# Reading a Binder Interface on a BEACH Domain-Containing Protein

An arginine stands out on this target. It sits on a helix beside a leucine, offering a positive charge right next to a greasy patch. Nearby runs a strand with a lysine, a threonine, a tyrosine and a phenylalanine, and beyond it a loop rich in prolines. The target is a BEACH domain-containing protein, and the binder is a small helical protein whose last helix lies across much of this surface.

Structures and outcomes alike are computed, not measured: each verdict on binding comes from scoring a predicted interface.

Target: MQTLTDNRLDFHQKLEFVWDETFLTGKTYFQPPSNIKLEYPCMVYEPSGIENRNADNEPYRRNFRYSVKVISKSPLHPVIDRLLNFKYCTYDRHYVADGLNHDVFTIYN

Starting binder: NDPLLGFDPAEMSRSFLEAMAEMLREFLEKVERGEMSEEESQEFAEDYVKFLSEKYPDAAEAARKKLAGRSQPELYSYFQFAYDIVMLEIERQ

Structure prediction before any mutation:
Amino acid sequence: MQTLTDNRLDFHQKLEFVWDETFLTGKTYFQPPSNIKLEYPCMVYEPSGIENRNADNEPYRRNFRYSVKVISKSPLHPVIDRLLNFKYCTYDRHYVADGLNHDVFTIYN
Amino acid sequence: NDPLLGFDPAEMSRSFLEAMAEMLREFLEKVERGEMSEEESQEFAEDYVKFLSEKYPDAAEAARKKLAGRSQPELYSYFQFAYDIVMLEIERQ
């Protein structure tokens, strides 16, 4: 069964691949400290839970839940579409803060 | 080879990995405490590449390419990832 750290590193690479697939230049940050200056567009993510999953009469895997936020000066429809293609992705909400678009997702890995 | 690092830490000696982890942890903690300037972060990136080059020149070259021109937030993200990979390898050994 995968460790939390192994899962996070795997997930980080999947998010980096989203930028590559969309041909967009963006940054991926894991729980950045509040004092660093984020560069936009970016994805900021953090763990938000762990869920055990069972199939039939067998417990067989653990799924790691992440909150992923896409932050940009303009809509990032290609990034949003690519994130929605993740197998276990929910689009939670959109909001604007400090003139920046925020799109929030819940993604299991 | 890890796509984000460009090298495989399993090829490195334990003592080298432990020294690497120590310097990475120090950098990360200083950035988290707001004790690193952009200039100091660039200097750390140069020191990190030099450190690798002492025993692993291919890894140093890969790191140099990944780190070139990166701002402090990008360096933090890269070194955070590197630290976690190195610590996993140390634990595995």

Each step below tries a swap on the current lead, the best design so far. Guess before reading the answer.

## Facing the target's helix

Q: Binder Asp84, on the last helix, forms a salt bridge with target Arg8 and packs against target Leu9. Does Asp84→Glu push the predicted affinity up or down?

A: Down, by prediction, so the lead keeps Asp84. The model gives no dependable pose for the glutamate version, so its contacts can't be read. Glutamate carries the same charge on a longer side chain, so the extra length may be what suits this spot poorly, though that is only an inference.

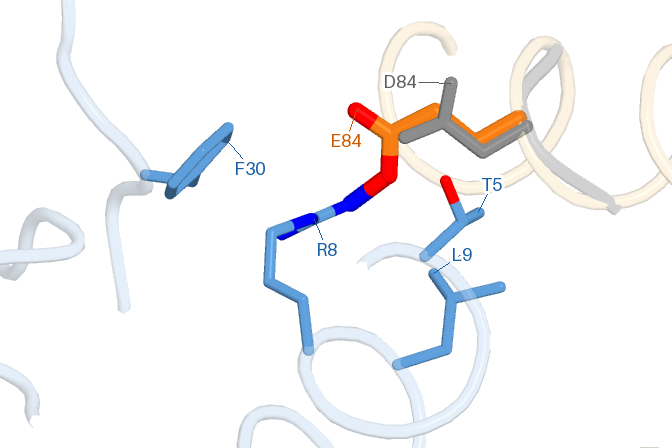
Close-up of Asp84→Glu, with the old side chain in gray, the new one in orange and target residues Thr5, Arg8, Leu9 and Phe30 in blue. The close-ups each come from a single predicted structure, whose polar contacts are dashed; the text counts only contacts that most of the models share.

Q: Binder Phe81, also on the last helix, packs against target Leu9, His12 and Gln13. Will the target be bound less tightly after Phe81→Leu?

A: No, much more tightly, according to the prediction. Leu81 is carried forward in a new lead. It packs on His12 alone, and elsewhere binder Asp2 loses a hydrogen bond to Gln13 and binder Leu4 loses its packing on Glu16. The contacts therefore don't explain the gain. A smaller side chain that is still nonpolar may simply fit better here.

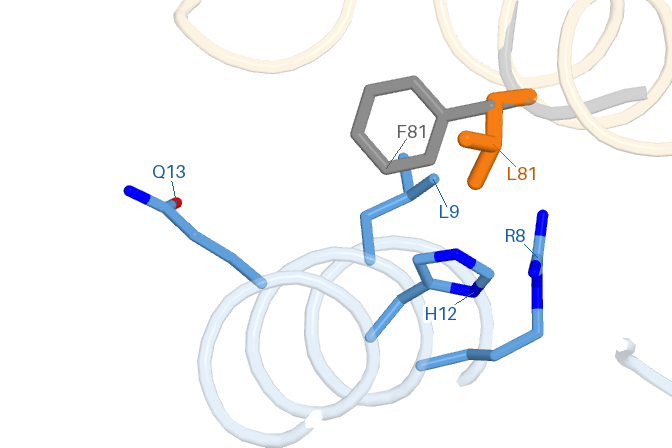
Close-up of Phe81→Leu, with target residues Arg8, Leu9, His12 and Gln13.

## The asparagine loop, and back to the helix

Q: Binder Val31, at the end of the first helix, uses its backbone to hydrogen-bond target Asn35, while its side chain packs on target Ile36. How does Val31→Thr alter the predicted interaction?

A: It leaves it about unaltered, and the lead stands. The backbone hydrogen bond to Asn35 survives, but the packing on Ile36 is gone. Threonine is close to valine in size, though more polar, and the shared backbone bond probably matters more than the lost packing.

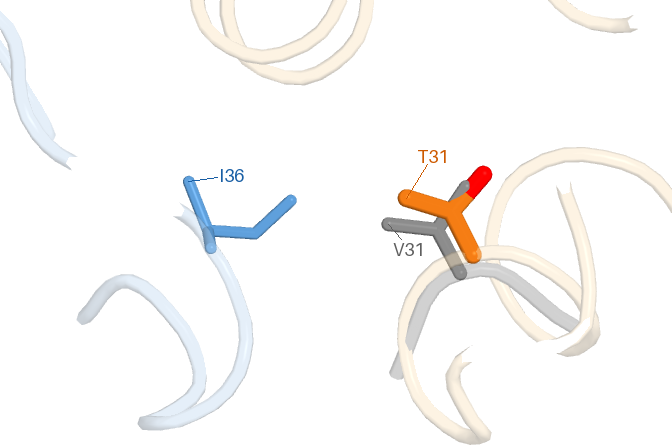
Close-up of Val31→Thr, with target residue Ile36.

Q: Binder Ile85, next to Asp84 on the last helix, packs on target Leu9. Would Ile85→Tyr make the binder better?

A: Probably, yes: predicted binding improves, and Tyr85 joins Leu81 in the new lead. Tyr85 still packs on Leu9, and binder Leu4 now packs on target His12. The likely reason is that a large aromatic ring offers more surface to a nonpolar neighbour than isoleucine does.

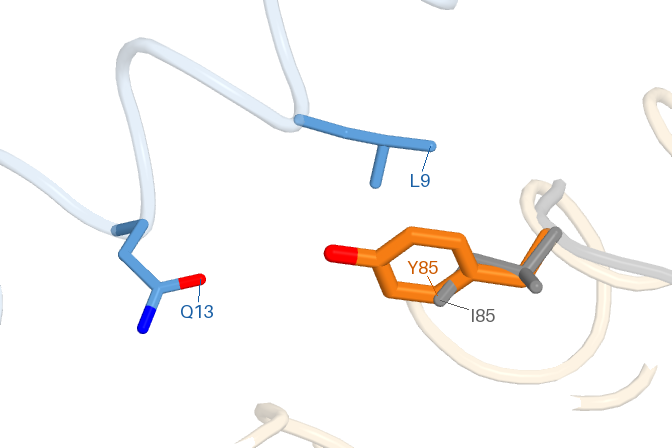
Close-up of Ile85→Tyr, with target residues Leu9 and Gln13.

## Along the target's strand

Q: Binder Ser77, on the last helix, uses its side chain to hydrogen-bond the backbone of target Thr28. Does Ser77→Asn send the predicted affinity up or down?

A: Down, and Ser77 stays. Asn77 keeps the hydrogen bond to Thr28 and adds packing on target Tyr29, so nothing in the contacts accounts for the loss. Asparagine is bulkier than serine, and this spot may favor the smaller residue.

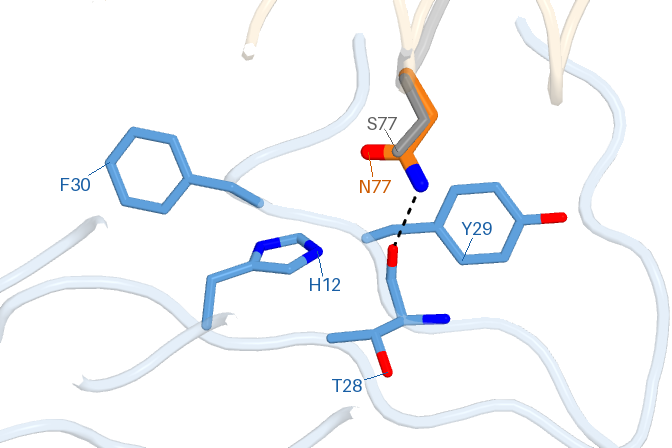
Close-up of Ser77→Asn, with target residues His12, Thr28, Tyr29 and Phe30.

Q: Binder Glu74 forms a salt bridge with target Lys27 and packs on Lys27 and Glu39, despite sharing Glu39's negative charge. Ser77 holds the Thr28 backbone as before. Will the target be bound less tightly after Glu74→Phe/Ser77→Asn?

A: Yes, far less tightly in the prediction, so neither swap is kept. Phe74 makes no lasting contact with the target, while Asn77 keeps its hydrogen bond. Asp2 and Tyr85 gain hydrogen bonds to target Gln13, and Gln72 packs on Ile36, but Leu4, Tyr76 and Leu88 lose packing on His12, Ile36 and Thr5. On this same lead Ser77→Asn alone costs less, which suggests that Glu74→Phe does further harm. Phenylalanine has no charge with which to answer Lys27.

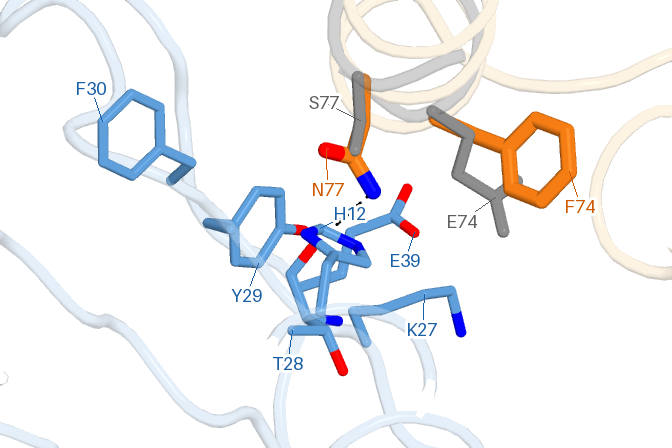
Close-up of Ser77→Asn/Glu74→Phe, with target residues His12, Lys27, Thr28, Tyr29, Phe30 and Glu39.

Q: Binder Ser13, in a loop, touches nothing on the target. Binder Pro73, at the start of the last helix, packs on target Ile36 and Lys37. How does Ser13→Asp/Pro73→Ala alter the predicted interaction?

A: It is enhanced, and both swaps enter the new lead alongside Leu81 and Tyr85. Asp13 still touches nothing, Ala73 packs on target Tyr29 instead, and Val31 loses its packing on Ile36. Alanine's smaller side chain may sit more easily against the strand, but the swaps arrive together, so the credit can't be assigned to either.

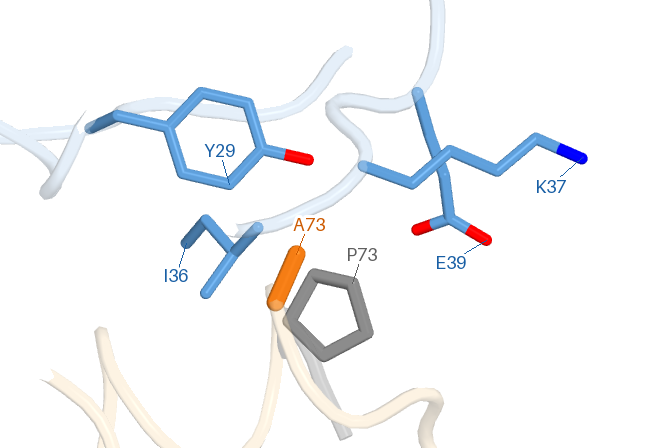
Close-up of Pro73→Ala, with target residues Tyr29, Ile36, Lys37 and Glu39.

## Away from the target, and the strand again

Q: Binder Ala10 lies in a loop with no target contact. Would Ala10→Glu make the binder better?

A: Probably not; it looks worse by prediction, and Ala10 remains. Glu10 doesn't reach the target either, so the contacts are silent on the cause. The added charge and bulk may disturb the binder itself.

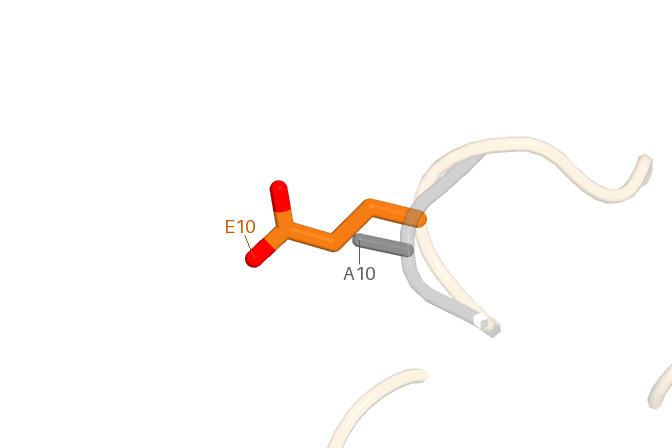
Close-up of Ala10→Glu, where no target residue is close enough to be drawn.

Q: The lead now has Ala73 near the strand, and Ser77 still hydrogen-bonds the Thr28 backbone. In this new setting, does Ser77→Asn move the predicted affinity up or down?

A: Down again, so serine stays. As before, Asn77 holds the Thr28 backbone and packs on Tyr29. The change at position 73 doesn't rescue it, which again fits a preference for a small polar side chain.

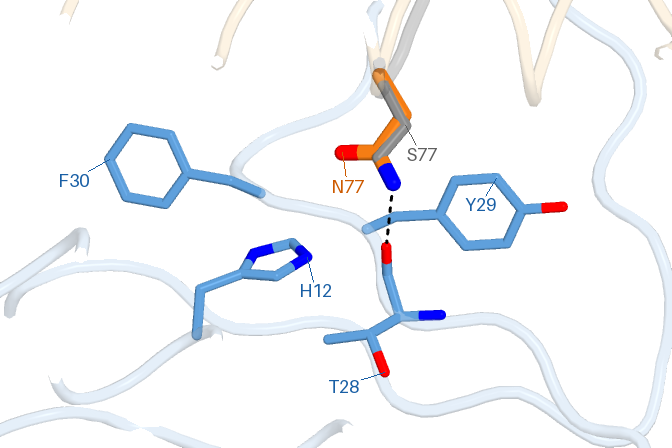
Close-up of Ser77→Asn on the lead with Ala73, with target residues His12, Thr28, Tyr29 and Phe30.

Q: Binder Lys50, on the second helix, touches no target residue, and Ser77 keeps its usual hydrogen bond. Will the target be bound less tightly after Lys50→Ser/Ser77→Asn?

A: Yes, less tightly, the model predicts, and the lead is unchanged. Ser50 makes no contact, Asn77 behaves as it does alone, and Val31 regains packing on Ile36. Since Ser77→Asn alone also ranks worse, asparagine's extra size may again be at fault; what Lys50→Ser contributes is unknown.

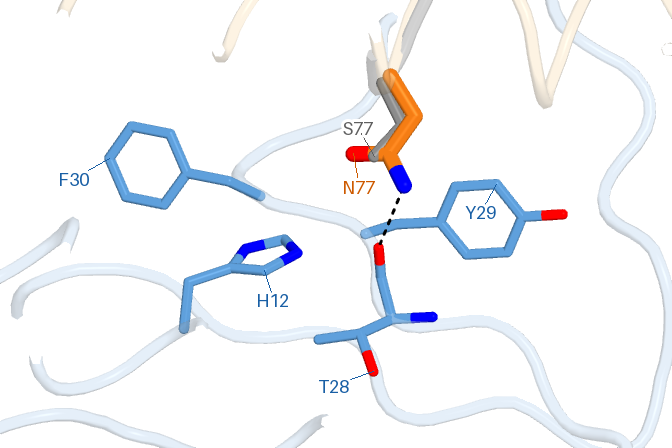
Close-up of Ser77→Asn from the swap with Lys50→Ser, with target residues His12, Thr28, Tyr29 and Phe30.

Q: Binder Ile90, near the end of the last helix, has no steady target contact, while Ser77 bonds to the Thr28 backbone. How does Ser77→Asn/Ile90→Leu alter the predicted interaction?

A: It is diminished, and neither swap is kept. Leu90 stays clear of the target, and Asn77 shows its familiar hydrogen bond and Tyr29 packing. The bulkier residue at 77 may be enough to explain the drop, but this pair can't show whether Leu90 adds to it.

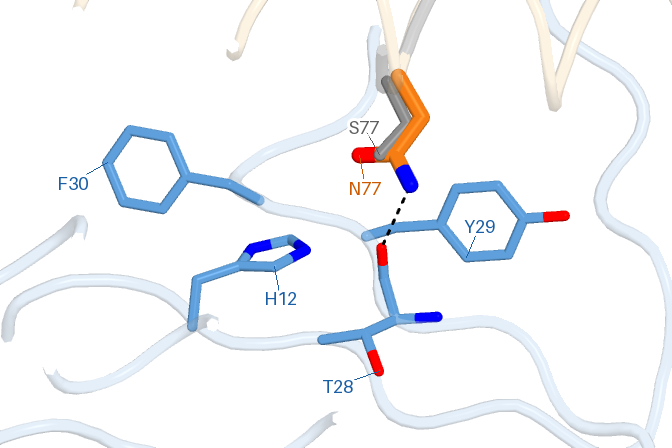
Close-up of Ser77→Asn from the swap with Ile90→Leu, with target residues His12, Thr28, Tyr29 and Phe30.

Q: Binder Glu40, on the second helix, touches nothing on the target, and Ser77 is placed as before. Would Glu40→Lys/Ser77→Asn make the binder better?

A: Probably not; it looks worse in the prediction, and the lead stands. Lys40 makes no contact even with its charge reversed. Asn77 repeats its earlier contacts, and Val31 again packs on Ile36. The size of Asn77 remains a plausible cause, with the effect of Lys40 unresolved.

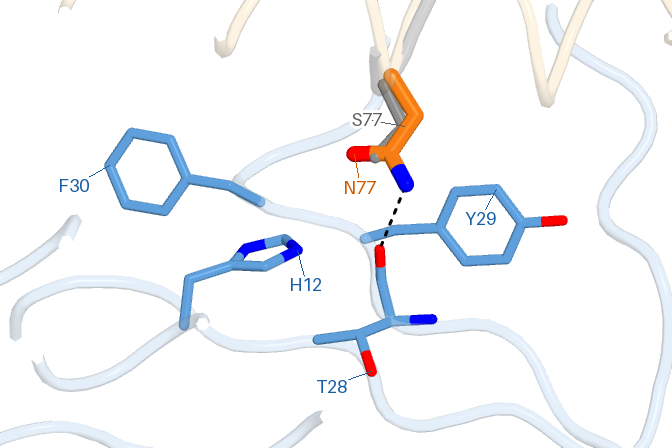
Close-up of Ser77→Asn from the swap with Glu40→Lys, with target residues His12, Thr28, Tyr29 and Phe30.

## The middle of the last helix, and its surroundings

Q: Binder Gln80 uses its side chain to hydrogen-bond the backbone of target Phe30 and also packs on that residue. Its neighbour Leu81 packs on target His12. Does Gln80→Lys/Leu81→Ser push the predicted affinity up or down?

A: Down, and by a large margin, so both original residues stay. Lys80 still packs on Phe30 but loses the hydrogen bond. Ser81 gives up His12 for a hydrogen bond to Arg8. Val31 gains packing on Ile36, while Glu74 loses it on Glu39. Losing a polar link and a nonpolar contact together probably hurts, but the two can't be separated here.

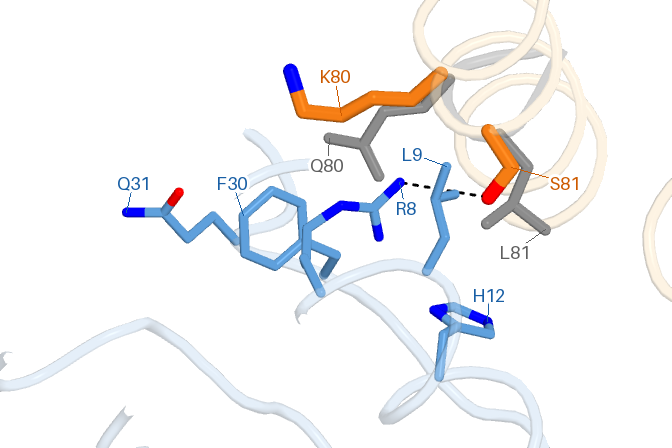
Close-up of Gln80→Lys/Leu81→Ser, with target residues Arg8, Leu9, His12, Phe30 and Gln31.

Q: Ile90, out of steady contact with the target, now changes by itself. Will the target be bound less tightly after Ile90→Leu?

A: Yes, less tightly by prediction, and Ile90 is retained. Leu90 makes no target contact, so the interface offers no explanation. The two residues match in size and differ in shape, so the effect may lie in the binder's own packing.

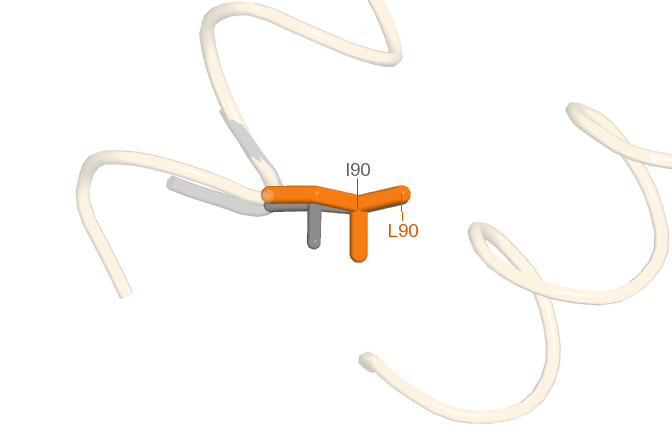
Close-up of Ile90→Leu, where no target residue is close enough to be drawn.

Q: Binder Glu11 sits in a loop, clear of the target. How does Glu11→Ser alter the predicted interaction?

A: It leaves it about unaltered, and the lead keeps Glu11. Ser11 makes no contact either. Removing a charge this far from the target probably matters little.

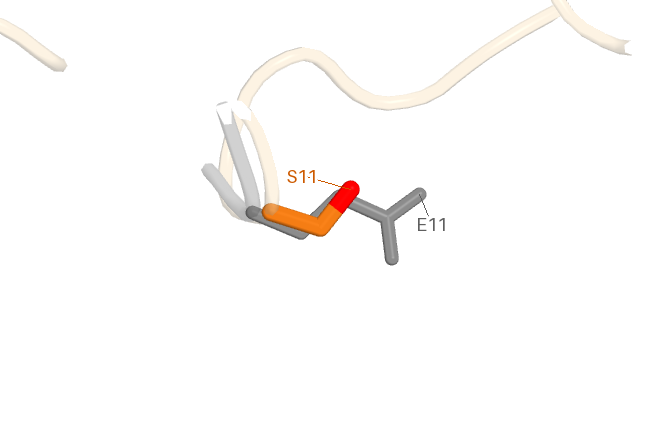
Close-up of Glu11→Ser, where no target residue is close enough to be drawn.

Q: Binder Ala68, in the loop before the last helix, has no steady contact with the target. Would Ala68→Ser make the binder better?

A: Probably not; predicted binding looks about unchanged, and Ala68 stays. Ser68 also makes no contact, and the swap is small, which likely explains the quiet result.

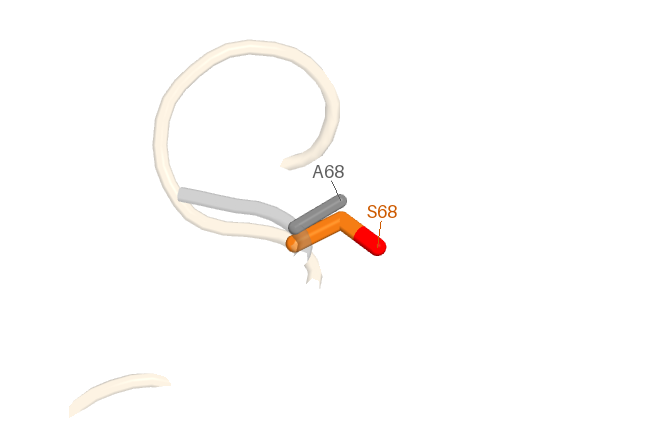
Close-up of Ala68→Ser, where no target residue is close enough to be drawn.

Q: Gln80 still hydrogen-bonds the Phe30 backbone and packs on Phe30. Does Gln80→Tyr, with its aromatic ring, push the predicted affinity up or down?

A: Down, and far down, so Gln80 stays. Tyr80 packs on Phe30 without the hydrogen bond. Pro3, Leu5 and Tyr76 gain packing on Gln13, Leu9 and Pro32, but Leu4 loses Gln13, Ser71 loses its hydrogen bond to Glu39, and Glu74 loses packing there. The likely reason is that ring packing doesn't make up for the missing polar link.

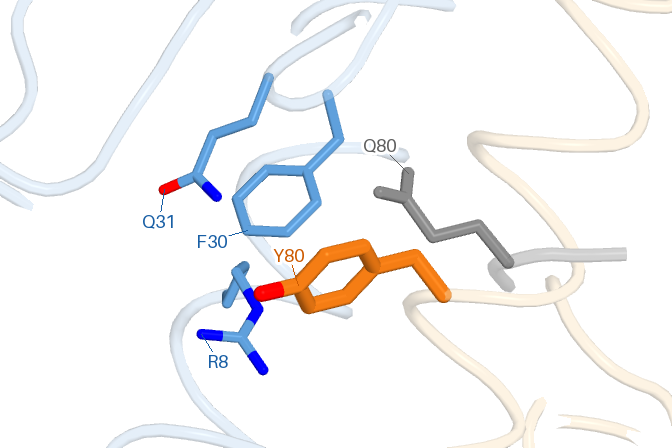
Close-up of Gln80→Tyr, with target residues Arg8, Phe30 and Gln31.

## The whole interface

The overall best is the lead that carries Phe81→Leu, Ile85→Tyr, Ser13→Asp and Pro73→Ala. It is predicted to bind far better than the starting design.

Final binder: NDPLLGFDPAEMDRSFLEAMAEMLREFLEKVERGEMSEEESQEFAEDYVKFLSEKYPDAAEAARKKLAGRSQAELYSYFQLAYDYVMLEIERQ

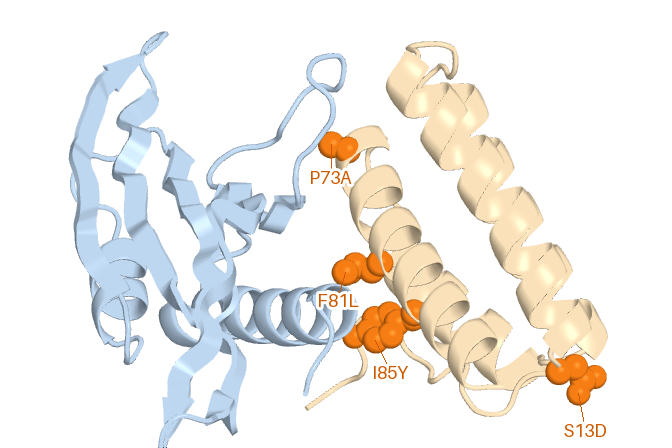
The whole final complex, with the target in pale blue, the binder in pale orange and the side chains that differ from the start as orange spheres.

## What this target wants from a binder

The predictions favor a last helix that alternates between polar and nonpolar jobs. Toward the target's helix, position 84 wants a short acid: aspartate pairs with Arg8, and the longer glutamate ranks worse. Position 85 favors a large aromatic beside Leu9. Position 81 favors leucine over phenylalanine; serine there ranks far worse, though only alongside a change at 80.

Along the strand, position 80 wants glutamine, whose side chain holds the Phe30 backbone. Both lysine and tyrosine lose that bond and rank far worse, the lysine in a paired swap. Position 77 wants serine: asparagine keeps the Thr28 bond yet ranks worse every time, alone or in company. Position 74 appears to want an acid facing Lys27, although its replacement was tried only together with Asn77. Alanine at 73 is part of a favorable pair, so its own share is unsettled.

Position 31 is more forgiving, since its link to Asn35 comes from the backbone. Avoid trading a side-chain hydrogen bond for bulk, and don't assume that residues out of contact are free to change: Ala10→Glu and Ile90→Leu both lower the predicted binding, while Glu11→Ser and Ala68→Ser hardly matter.